# Designing a minibinder for an acidic DUF4352 surface

Carboxylates are awkward to bind: covering one strips away its water, and the binder must pay that back with a hydrogen bond or an opposite charge. This site, on a DUF4352 domain-containing protein from Bacillaceae, mixes many of them with aromatic and aliphatic side chains, largely on loops and strands.

Target: MKKLLLILLAAIFVAGCSDNGEDTNSEPSENEGTSETETEDENTETENEKKAIYQIGETADITSDVYGFPYQVTVNSFELTTESVDGLSLEDLNYSAEEGARFAVANVTIKNTGDSSFVPQDKISAQLFLENEYDLPSEDDTFKERYEELAPGDEITGNLVYTDSYFYENEVVYLTYEAEAIDDETKFELPIQEE

Starting design, an 86-residue helical minibinder: MSEGEREREREREREEQAIRYLERLEELLERAKALFERNLAALEAALKTQNPKKVAHAIKKLEKGYKMSMKLIDDLMASVEKRNKQ

The two are predicted to dock like this:
């Protein structure tokens, strides 16, 4: 089943690339210049290029798949709460804590590690992924600094807030960056603790 | 390496990229479908309460979830187009 669908779409890609067959083909032999190895980096740290899943407290080096700029994200803490966050309450959203609604609050730091400015809210999407079923968008009215330009070398810290009535049906959720990237999605594992 | 071998290698790479793109698109579509169905169920529940504020909120959540899902798919397509032009 899946192979027939994949073969059909693969034929479309092959036909669409006919005039790119030559060099102008891009595949610079090196892949896309992501920091390939040039380690340059620090001393002999035995750091892996990229983890499949990061933990709270770890910093992920991320490249925007669409726009190409580098940035870092660290999840500083994660909790479920019924209390207001950044002035936002469950009641403001017509949710009921007695019916199970909670805020899932990830406090994150975003750092611009590139050489040009960007507005994080415009260029970086951070979804909360629930046990491989679906993603939630963050609430808009928190973490106001992500709506302002972030200059090279600067960082901002604030609360990403997600709202749902069934968080406790999950053992873990994932904060996900670059979810559209074919090979380079970044995930932070966020355990759901029992009340 | 002969020229024919290089052409076959390039074709294989394109086929592999196309397969990965389709797999990712399928994954994003399944996530989008799941979120839409959940938000639609929430809207149906809100309608039964006959509470206009709950209905308006459920509609906003449905719209916000749809926009997020479509942006992810659009960004995947943009990434593929960028790779094809290189």
């Amino acid at each position: 089943m899946k192979k027939l669908l994949l073969i059909l779409l693969a034929a479309i890609f092959v036909a669409g690339c006919s005039d790119n067959g030559e060099d102008t083909n891009s595949e610079p032999s090196e892949n896309e210049g992501t920091s390939e190895t040039e380690t340059e980096d620090e001393n002999t740290e035995t750091e892996n290029e990229k983890k499949a899943i990061y933990q709270i407290g770890e910093t992920a080096d991320i490249t925007s798949d669409v726009y190409g700029f580098p940035y870092q994200v660290t999840v500083n803490s994660f909790e479920l709460t019924t209390e207001s966050v950044d002035g936002l309450s469950l009641e403001d959203l017509n949710y009921s804590a007695e019916e199970g609604a909670r805020f899932a609050v990830a406090n994150v730091t975003i750092k611009n590690t590139g050489d040009s400015s960007f507005v994080p809210q415009d260029k970086i999407s951070a979804q909360l992924f629930l046990e491989n079923e679906y993603d939630l968008p963050s609430e808009d009215d928190t973490f106001k600094e992500r709506y302002e330009e972030l200059a090279p070398g600067d960082e901002i810290t604030g609360n990403l807030v997600y709202t749902d009535s069934y968080f406790y049906e999950n053992e873990v959720v994932y904060l996900t960056y670059e979810a559209e990237a074919i090979d380079d999605e970044t995930k932070f594992e966020l355990p759901i603790q029992e009340e | 390496m002969s020229e024919g071998e290089r052409e076959r290698e390039r074709e294989r790479e394109r086929e592999e990229q196309a397969i990965r793109y389709l797999e990712r698109l399928e994954e994003l579509l399944e996530r989008a479908k799941a979120l839409f169905e959940r938000n639609l169920a929430a809207l149906e529940a809100a309608l039964k309460t006959q509470n206009p504020k709950k209905v308006a909120h459920a509609i906003k959540k449905l719209e916000k979830g749809y926009k997020m899902s479509m942006k992810l798919i659009d960004d995947l397509m943009a990434s593929v187009e960028k790779r094809n032009k290189q």

Every structure and binding outcome here is a computed prediction, with no experiment behind it. Each mutant is built on the current lead, initially the starting design, and compared with it. Changed residues are always the binder's, and the partners they contact are the target's.

## Helix 1 and the acidic patch

Q: Ala18 rests against the target's Ala10 and Phe13, while Arg24 hydrogen-bonds to the Ala179 backbone and pairs with Glu185. Ala18→Ile with Arg24→Tyr makes a better binder: agree or disagree?

A: Disagree; predicted binding is far worse, with no reliable pose. Losing arginine's charge and hydrogen-bond donors may be responsible, though neither change is isolated.

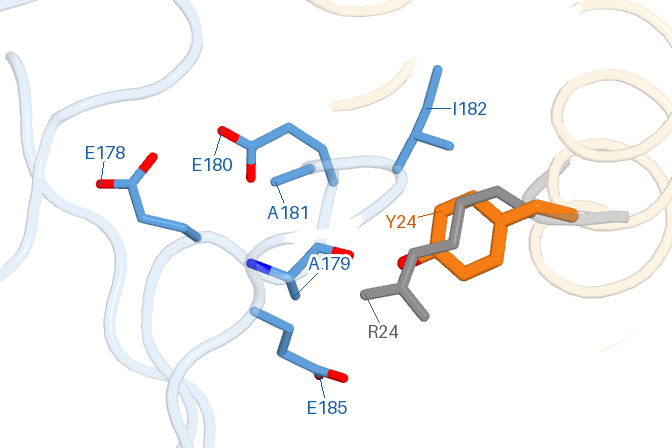
Arg24→Tyr overlaid on the lead's pose near Ala179 and Glu185, with the old side chain gray, the new one orange and target residues blue. Dashes in these pictures mark polar contacts in a single prediction; a bond that most other predictions lack is treated as absent in the text.

Q: Glu23 grazes the target's Leu6; Arg31 lies against Phe129 and forms salt bridges with Asp135 and Glu185. Would Glu23→Arg with Arg31→Gly gain or lose affinity?

A: It is predicted to lose a great deal, and no convincing complex emerges. Glycine cannot replace those contacts and may also loosen the helix.

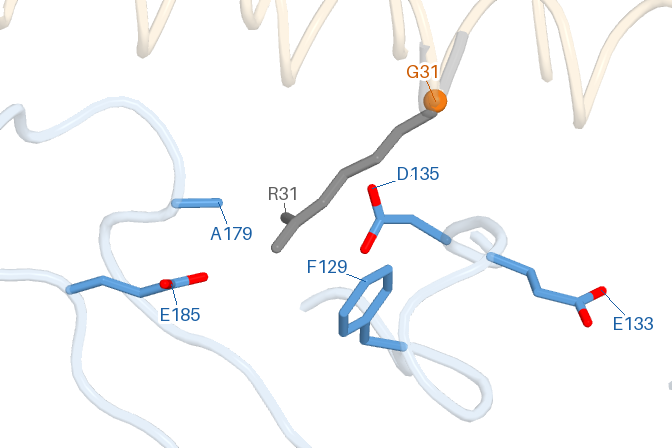
Arg31→Gly overlaid on the lead's pose near the target's Phe129, Asp135 and Glu185.

## Along both helices

Q: On helix 2, Ser79 hydrogen-bonds to the target's Asp65, and Lys82 to the backbone of Asp65 and Val66. Is Ser79→Glu with Lys82→Glu an improvement?

A: No, the prediction is a large step backward, without a dependable pose. Glutamates would likely repel Asp65 and cannot donate those hydrogen bonds.

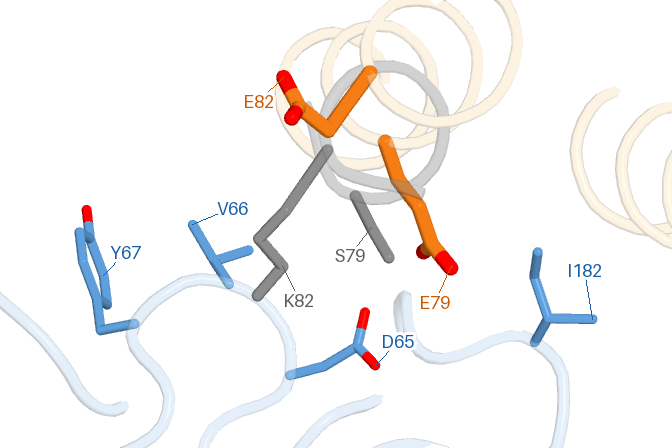
Ser79→Glu and Lys82→Glu overlaid on the lead's pose near the target's Asp65 and Val66.

Q: Tyr21 touches the target's Phe13, His57 sits against Leu93 and Tyr95 while bonding to Leu93's backbone, and Arg83 has no steady partner. Do Tyr21→Lys, His57→Asn and Arg83→Gln affect binding?

A: They seem to: predicted binding weakens sharply. The binder shifts, Lys21 meets Ile182, Asn57 only brushes Leu93 and Asn94, and Gln83 stays free. The binder's Lys61 also stops packing against Tyr95, so a looser hold on that region may contribute.

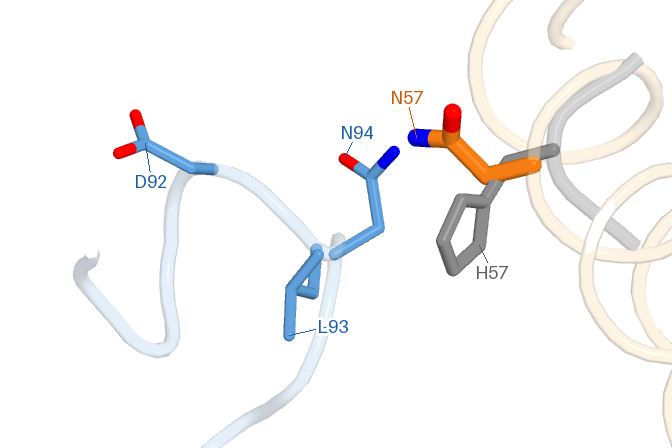
His57→Asn near the target's Leu93 and Asn94, with the old binder overlaid on the new pose.

Q: Arg24 and Arg31 both reach the target's Glu185, and Leu72 rests on Gln127. With Arg24→Lys, Arg31→Ser and Leu72→Phe, would binding get stronger?

A: No, it is predicted to weaken greatly, leaving the pose uncertain. Serine is probably too short for the acids, and lysine lacks arginine's broad hydrogen-bonding head.

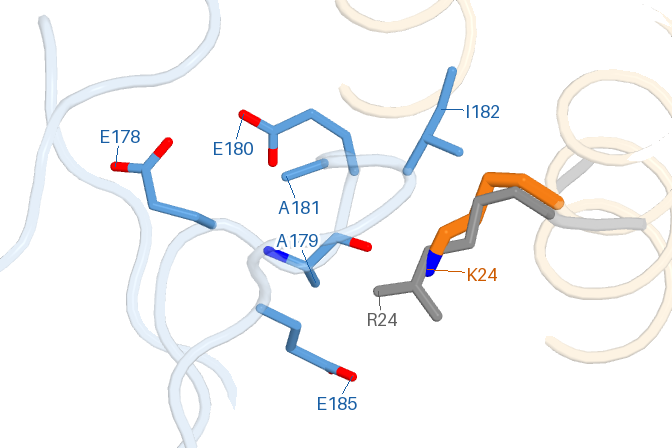
Arg24→Lys overlaid on the lead's pose near the target's Ala179 and Glu185.

Q: Leu22 contacts the target's Leu6 and Leu9, Glu23 skims Leu6, and Arg31 spans Asp135 and Glu185. Leu22→Ile, Glu23→Ile and Arg31→Lys make a better binder: agree or disagree?

A: Disagree; it is modelled as far worse, with no trustworthy pose. Charge alone may not suffice at position 31, although the isoleucines, which suit helices less well, could also be responsible.

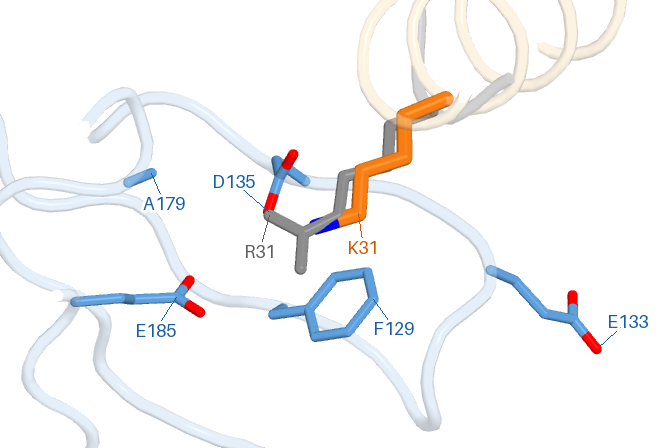
Arg31→Lys overlaid on the lead's pose near the target's Phe129, Asp135 and Glu185.

Q: Ala18 touches the target's Ala10 and Phe13, Arg24 holds Ala179 and Glu185, and Asp75 lies against Val66 and the like-charged Glu180. Would Ala18→Glu, Arg24→Gln and Asp75→Asn gain or lose affinity?

A: A large loss is predicted, with no credible pose. Any relief from neutralizing Asp75 may be outweighed by losing Arg24 or placing a charge beside Phe13.

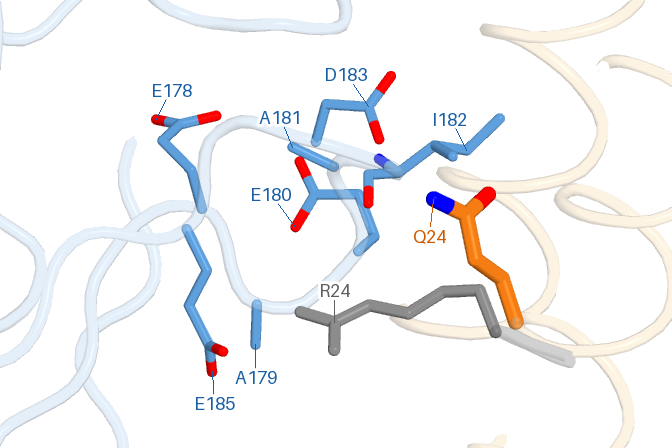
Arg24→Gln overlaid on the lead's pose near the target's Ala179 and Glu185.

Q: Ile19 has no regular partner, and Leu76 rests on the target's Ile182. Is Ile19→Leu with Leu76→Met an improvement?

A: No, it is predicted to be on par, so the starting design stays. In a shifted pose, Leu19 remains free and Met76 touches Glu180 as well as Ile182, apparently an equivalent hydrophobic fit.

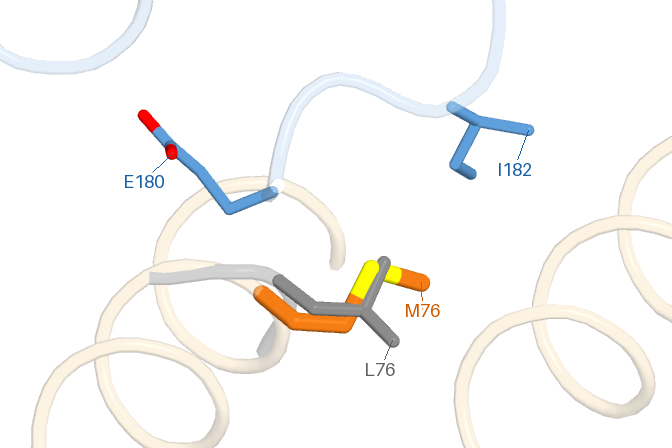
Leu76→Met near the target's Glu180 and Ile182, with the old binder overlaid on the new pose.

## Around the target's tyrosines

Q: Arg38 lies against the target's Tyr134 and Tyr166, hydrogen-bonds to Tyr134 and pairs with Asp164; Lys53 grazes Asn94. Do Arg38→His and Lys53→Gly affect binding?

A: They seem to: predicted binding improves, and this becomes the current lead. The pose shifts, with His38 keeping the tyrosine contacts and hydrogen-bonding to Asp164, while Gly53's backbone bonds to Asn94. A compact polar ring may suit this aromatic spot, but either change could be responsible.

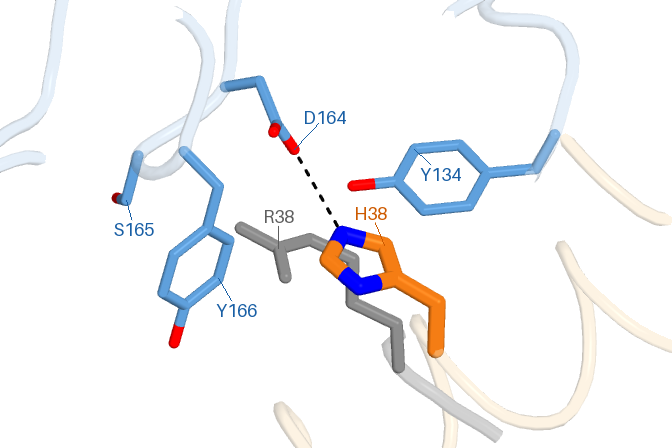
Arg38→His among the target's Tyr134, Asp164 and Tyr166.

Q: Tyr21 now just brushes the target's Ile182, while Lys61 lies along Tyr95 and hydrogen-bonds to it and to Thr163's backbone. With Tyr21→Thr and Lys61→Gly, would binding get stronger?

A: No, predicted binding stays about the same, and the lead stands. Thr21 still brushes Ile182, but Gly61 has no partner and the Gly53 bond disappears. New contacts in the shifted pose, including the binder's Lys64 pairing with Glu139, may compensate.

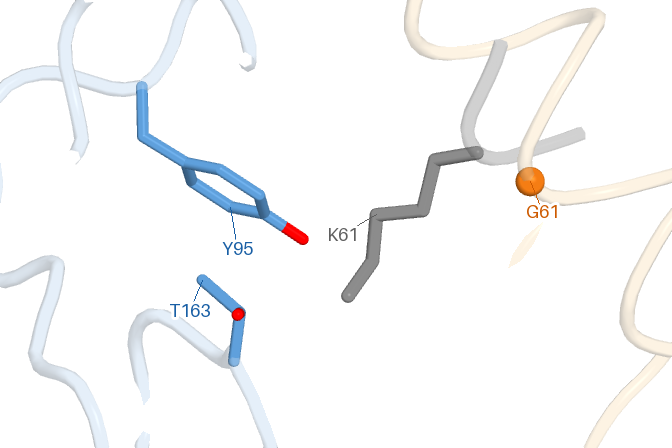
Lys61→Gly near the target's Tyr95 and Thr163.

## Beside the target's Glu180 and Ile182

Q: Ala18 now lacks a steady contact, and Asp75 still adjoins the target's Val66 and Glu180. Ala18→Phe with Asp75→Met makes a better binder: agree or disagree?

A: Disagree; the prediction is about equal, and neither change is kept. The pose shifts, Phe18 finds no partner, and Met75 keeps the packing without the charge, suggesting that the repulsion costs little.

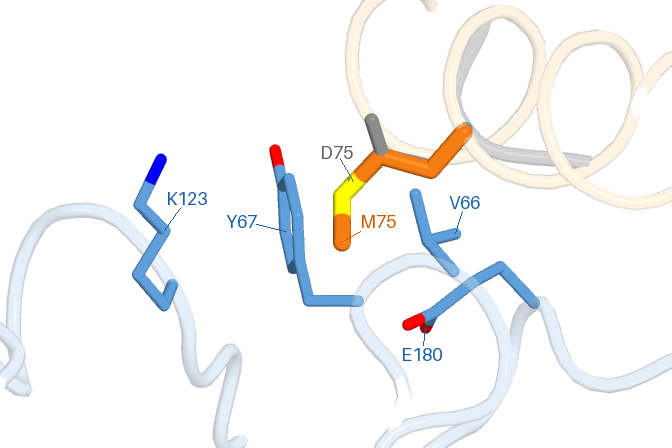
Asp75→Met near the target's Val66 and Glu180, with the old binder overlaid on the new pose.

Q: The binder's Tyr66 has no stable partner, Leu76 now touches the target's Glu180, and Val80 skims Ile182. Would Tyr66→Phe, Leu76→Phe and Val80→Tyr gain or lose affinity?

A: Likely neither; predicted affinity holds, as does the lead. Phe76 adds Ile182, while Phe66 and Tyr80 add nothing. The binder shifts and its Arg24, Arg31 and His38 each give up an interaction, perhaps cancelling the extra packing.

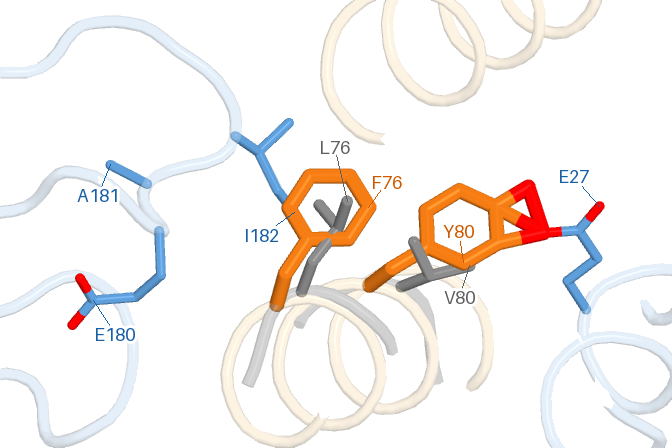
Leu76→Phe and Val80→Tyr near the target's Glu180 and Ile182, with the old binder overlaid on the new pose.

## Across the interface and its edges

Q: Ala34 grazes the target's Glu133 and Tyr134, His57 holds Leu93 and Tyr95, and Lys60 has no steady partner. Is Ala34→Asn, His57→Asn and Lys60→Arg an improvement?

A: Yes, it is predicted to be, and it becomes the current lead. Asn34 hydrogen-bonds to Glu133's backbone, Arg60 pairs with Glu139, and Asn57 preserves histidine's contacts, unlike in the earlier mutant. The added polar links probably help, even as the shifted pose separates the binder's Arg24 from Glu185.

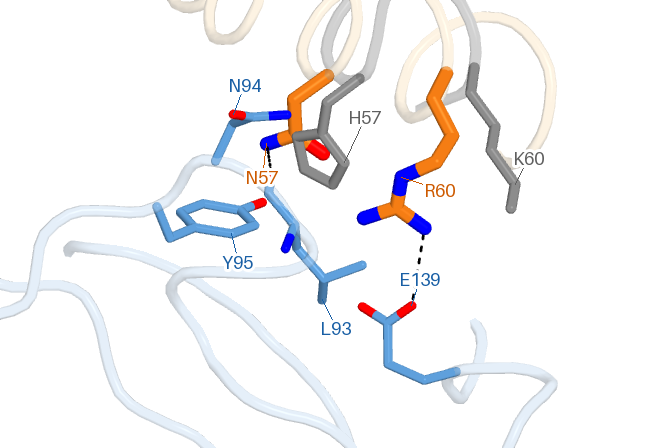
His57→Asn and Lys60→Arg near the target's Leu93, Tyr95 and Glu139.

Q: Leu72 lies against the target's Gln127 and Glu180, while Ala78 has no regular contact. Do Leu72→Asn and Ala78→Glu affect binding?

A: Not appreciably in the prediction, so neither is kept. With the binder repositioned, Asn72 hydrogen-bonds to Gln127 and Glu78 touches Val66. Trading packing for a hydrogen bond may be an even exchange on this polar surface.

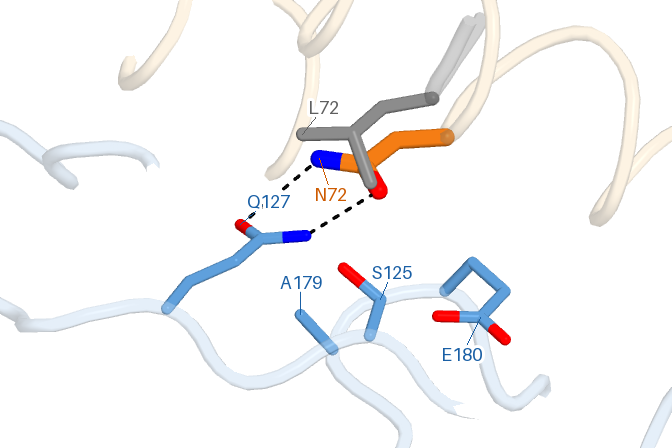
Leu72→Asn near the target's Gln127 and Glu180.

Q: Leu22 contacts the target's Leu6, Glu26 sits near the like-charged Glu22, and Leu28 skims Ala179 and Glu180. With Leu22→Met, Glu26→Asp and Leu28→Ile, would binding get stronger?

A: No, it is expected to stay about level, and the lead remains. Met22 only brushes Leu6, Asp26 clears the acid, and Ile28 settles on Glu180. The shifted pose also separates the binder's Arg31 from Glu185, so gains and losses may balance.

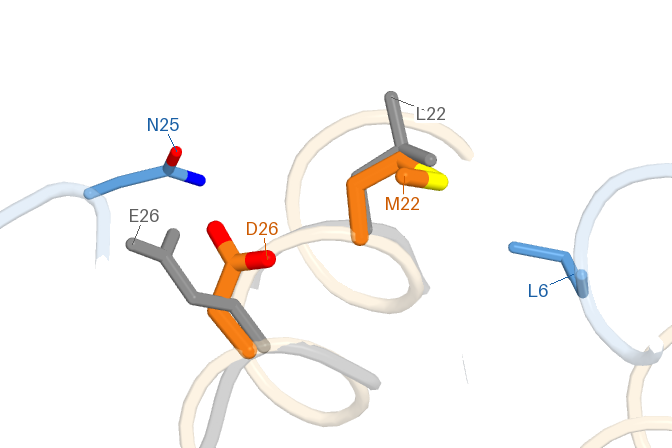
Leu22→Met and Glu26→Asp near the target's Leu6 and Asn25, with the old binder overlaid on the new pose.

Q: Leu35 rests on the target's Tyr134, and Arg60 pairs with Glu139. Leu35→Lys with Arg60→Asn makes a better binder: agree or disagree?

A: Disagree; predicted binding is far worse. Asn60 loses Glu139, while Lys35 keeps Tyr134 and pairs with Asp135. The pose shifts, and despite new bonds elsewhere, the binder's Arg31 loses its salt bridges and Asn34 its backbone bond. Lys35 may be competing with Arg31 for the same acid.

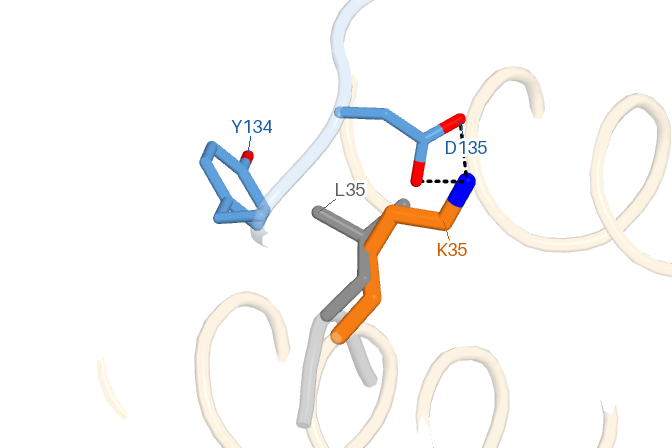
Leu35→Lys near the target's Tyr134 and Asp135, with the old binder overlaid on the new pose.

Q: Tyr21 brushes the target's Ile182, His38 engages Tyr134, Asp164 and Tyr166, and Met77 has no steady partner. Would Tyr21→Ala, His38→Arg and Met77→Ile gain or lose affinity?

A: A large loss is predicted, with no reliable pose. This fits a preference for histidine at 38, but the starting design docked with arginine there, so that reversal alone may not explain it.

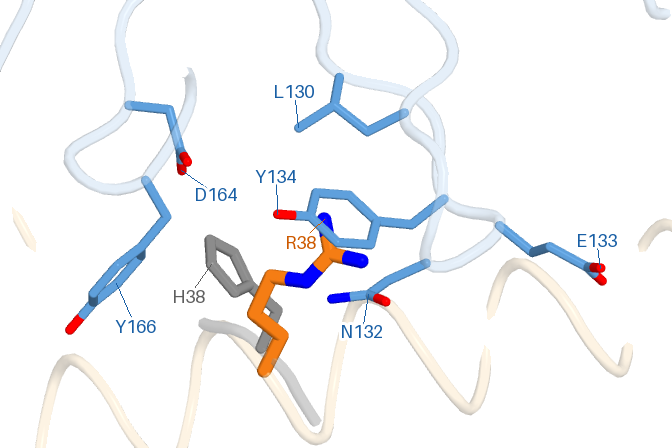
His38→Arg overlaid on the lead's pose near the target's Tyr134, Asp164 and Tyr166.

## What this target wants

The best design carries Ala34→Asn, Arg38→His, Lys53→Gly, His57→Asn and Lys60→Arg. Its interface is confidently modelled, and it is predicted to bind far better than the start.

Final design: MSEGEREREREREREEQAIRYLERLEELLERAKNLFEHNLAALEAALKTQNPGKVANAIRKLEKGYKMSMKLIDDLMASVEKRNKQ

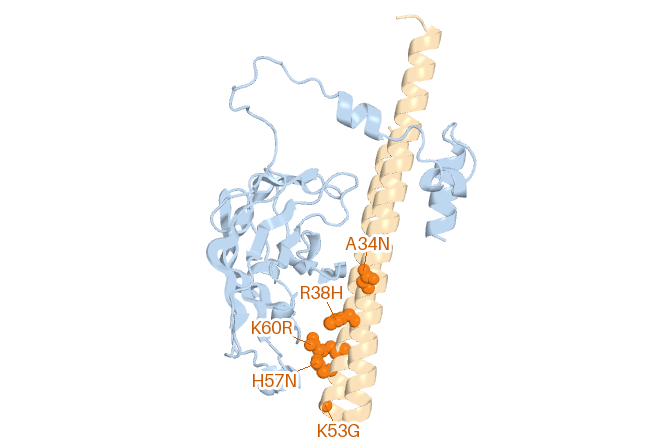
The final complex, with the target pale blue, the binder pale orange and side chains that differ from the start as orange spheres.

On the binder's helix 1, the predictions favor Arg24 for the target's backbone around Ala179, and Arg31 for Phe129, Asp135 and Glu185. Every mutant replacing either fares far worse, though always alongside other changes. Around the target's Tyr134, they favor a small hydrogen-bond donor at 34, leucine at 35 and histidine at 38.

On helix 2, they favor glycine at 53 and asparagine or histidine at 57 by the target's Leu93 to Tyr95. Arg60 and Lys64 supply positive charge for Glu139 and Asp140, Met68 covers Pro137, and Ser79 and Lys82 donate hydrogen bonds to Asp65 and Val66. Positions 61, 72, 75 and 76 accept some substitutions without predicted gain.

The predictions argue against acids facing the target's Asp65, a lysine crowding Arg31's partner, and assuming that lysine can stand in for arginine.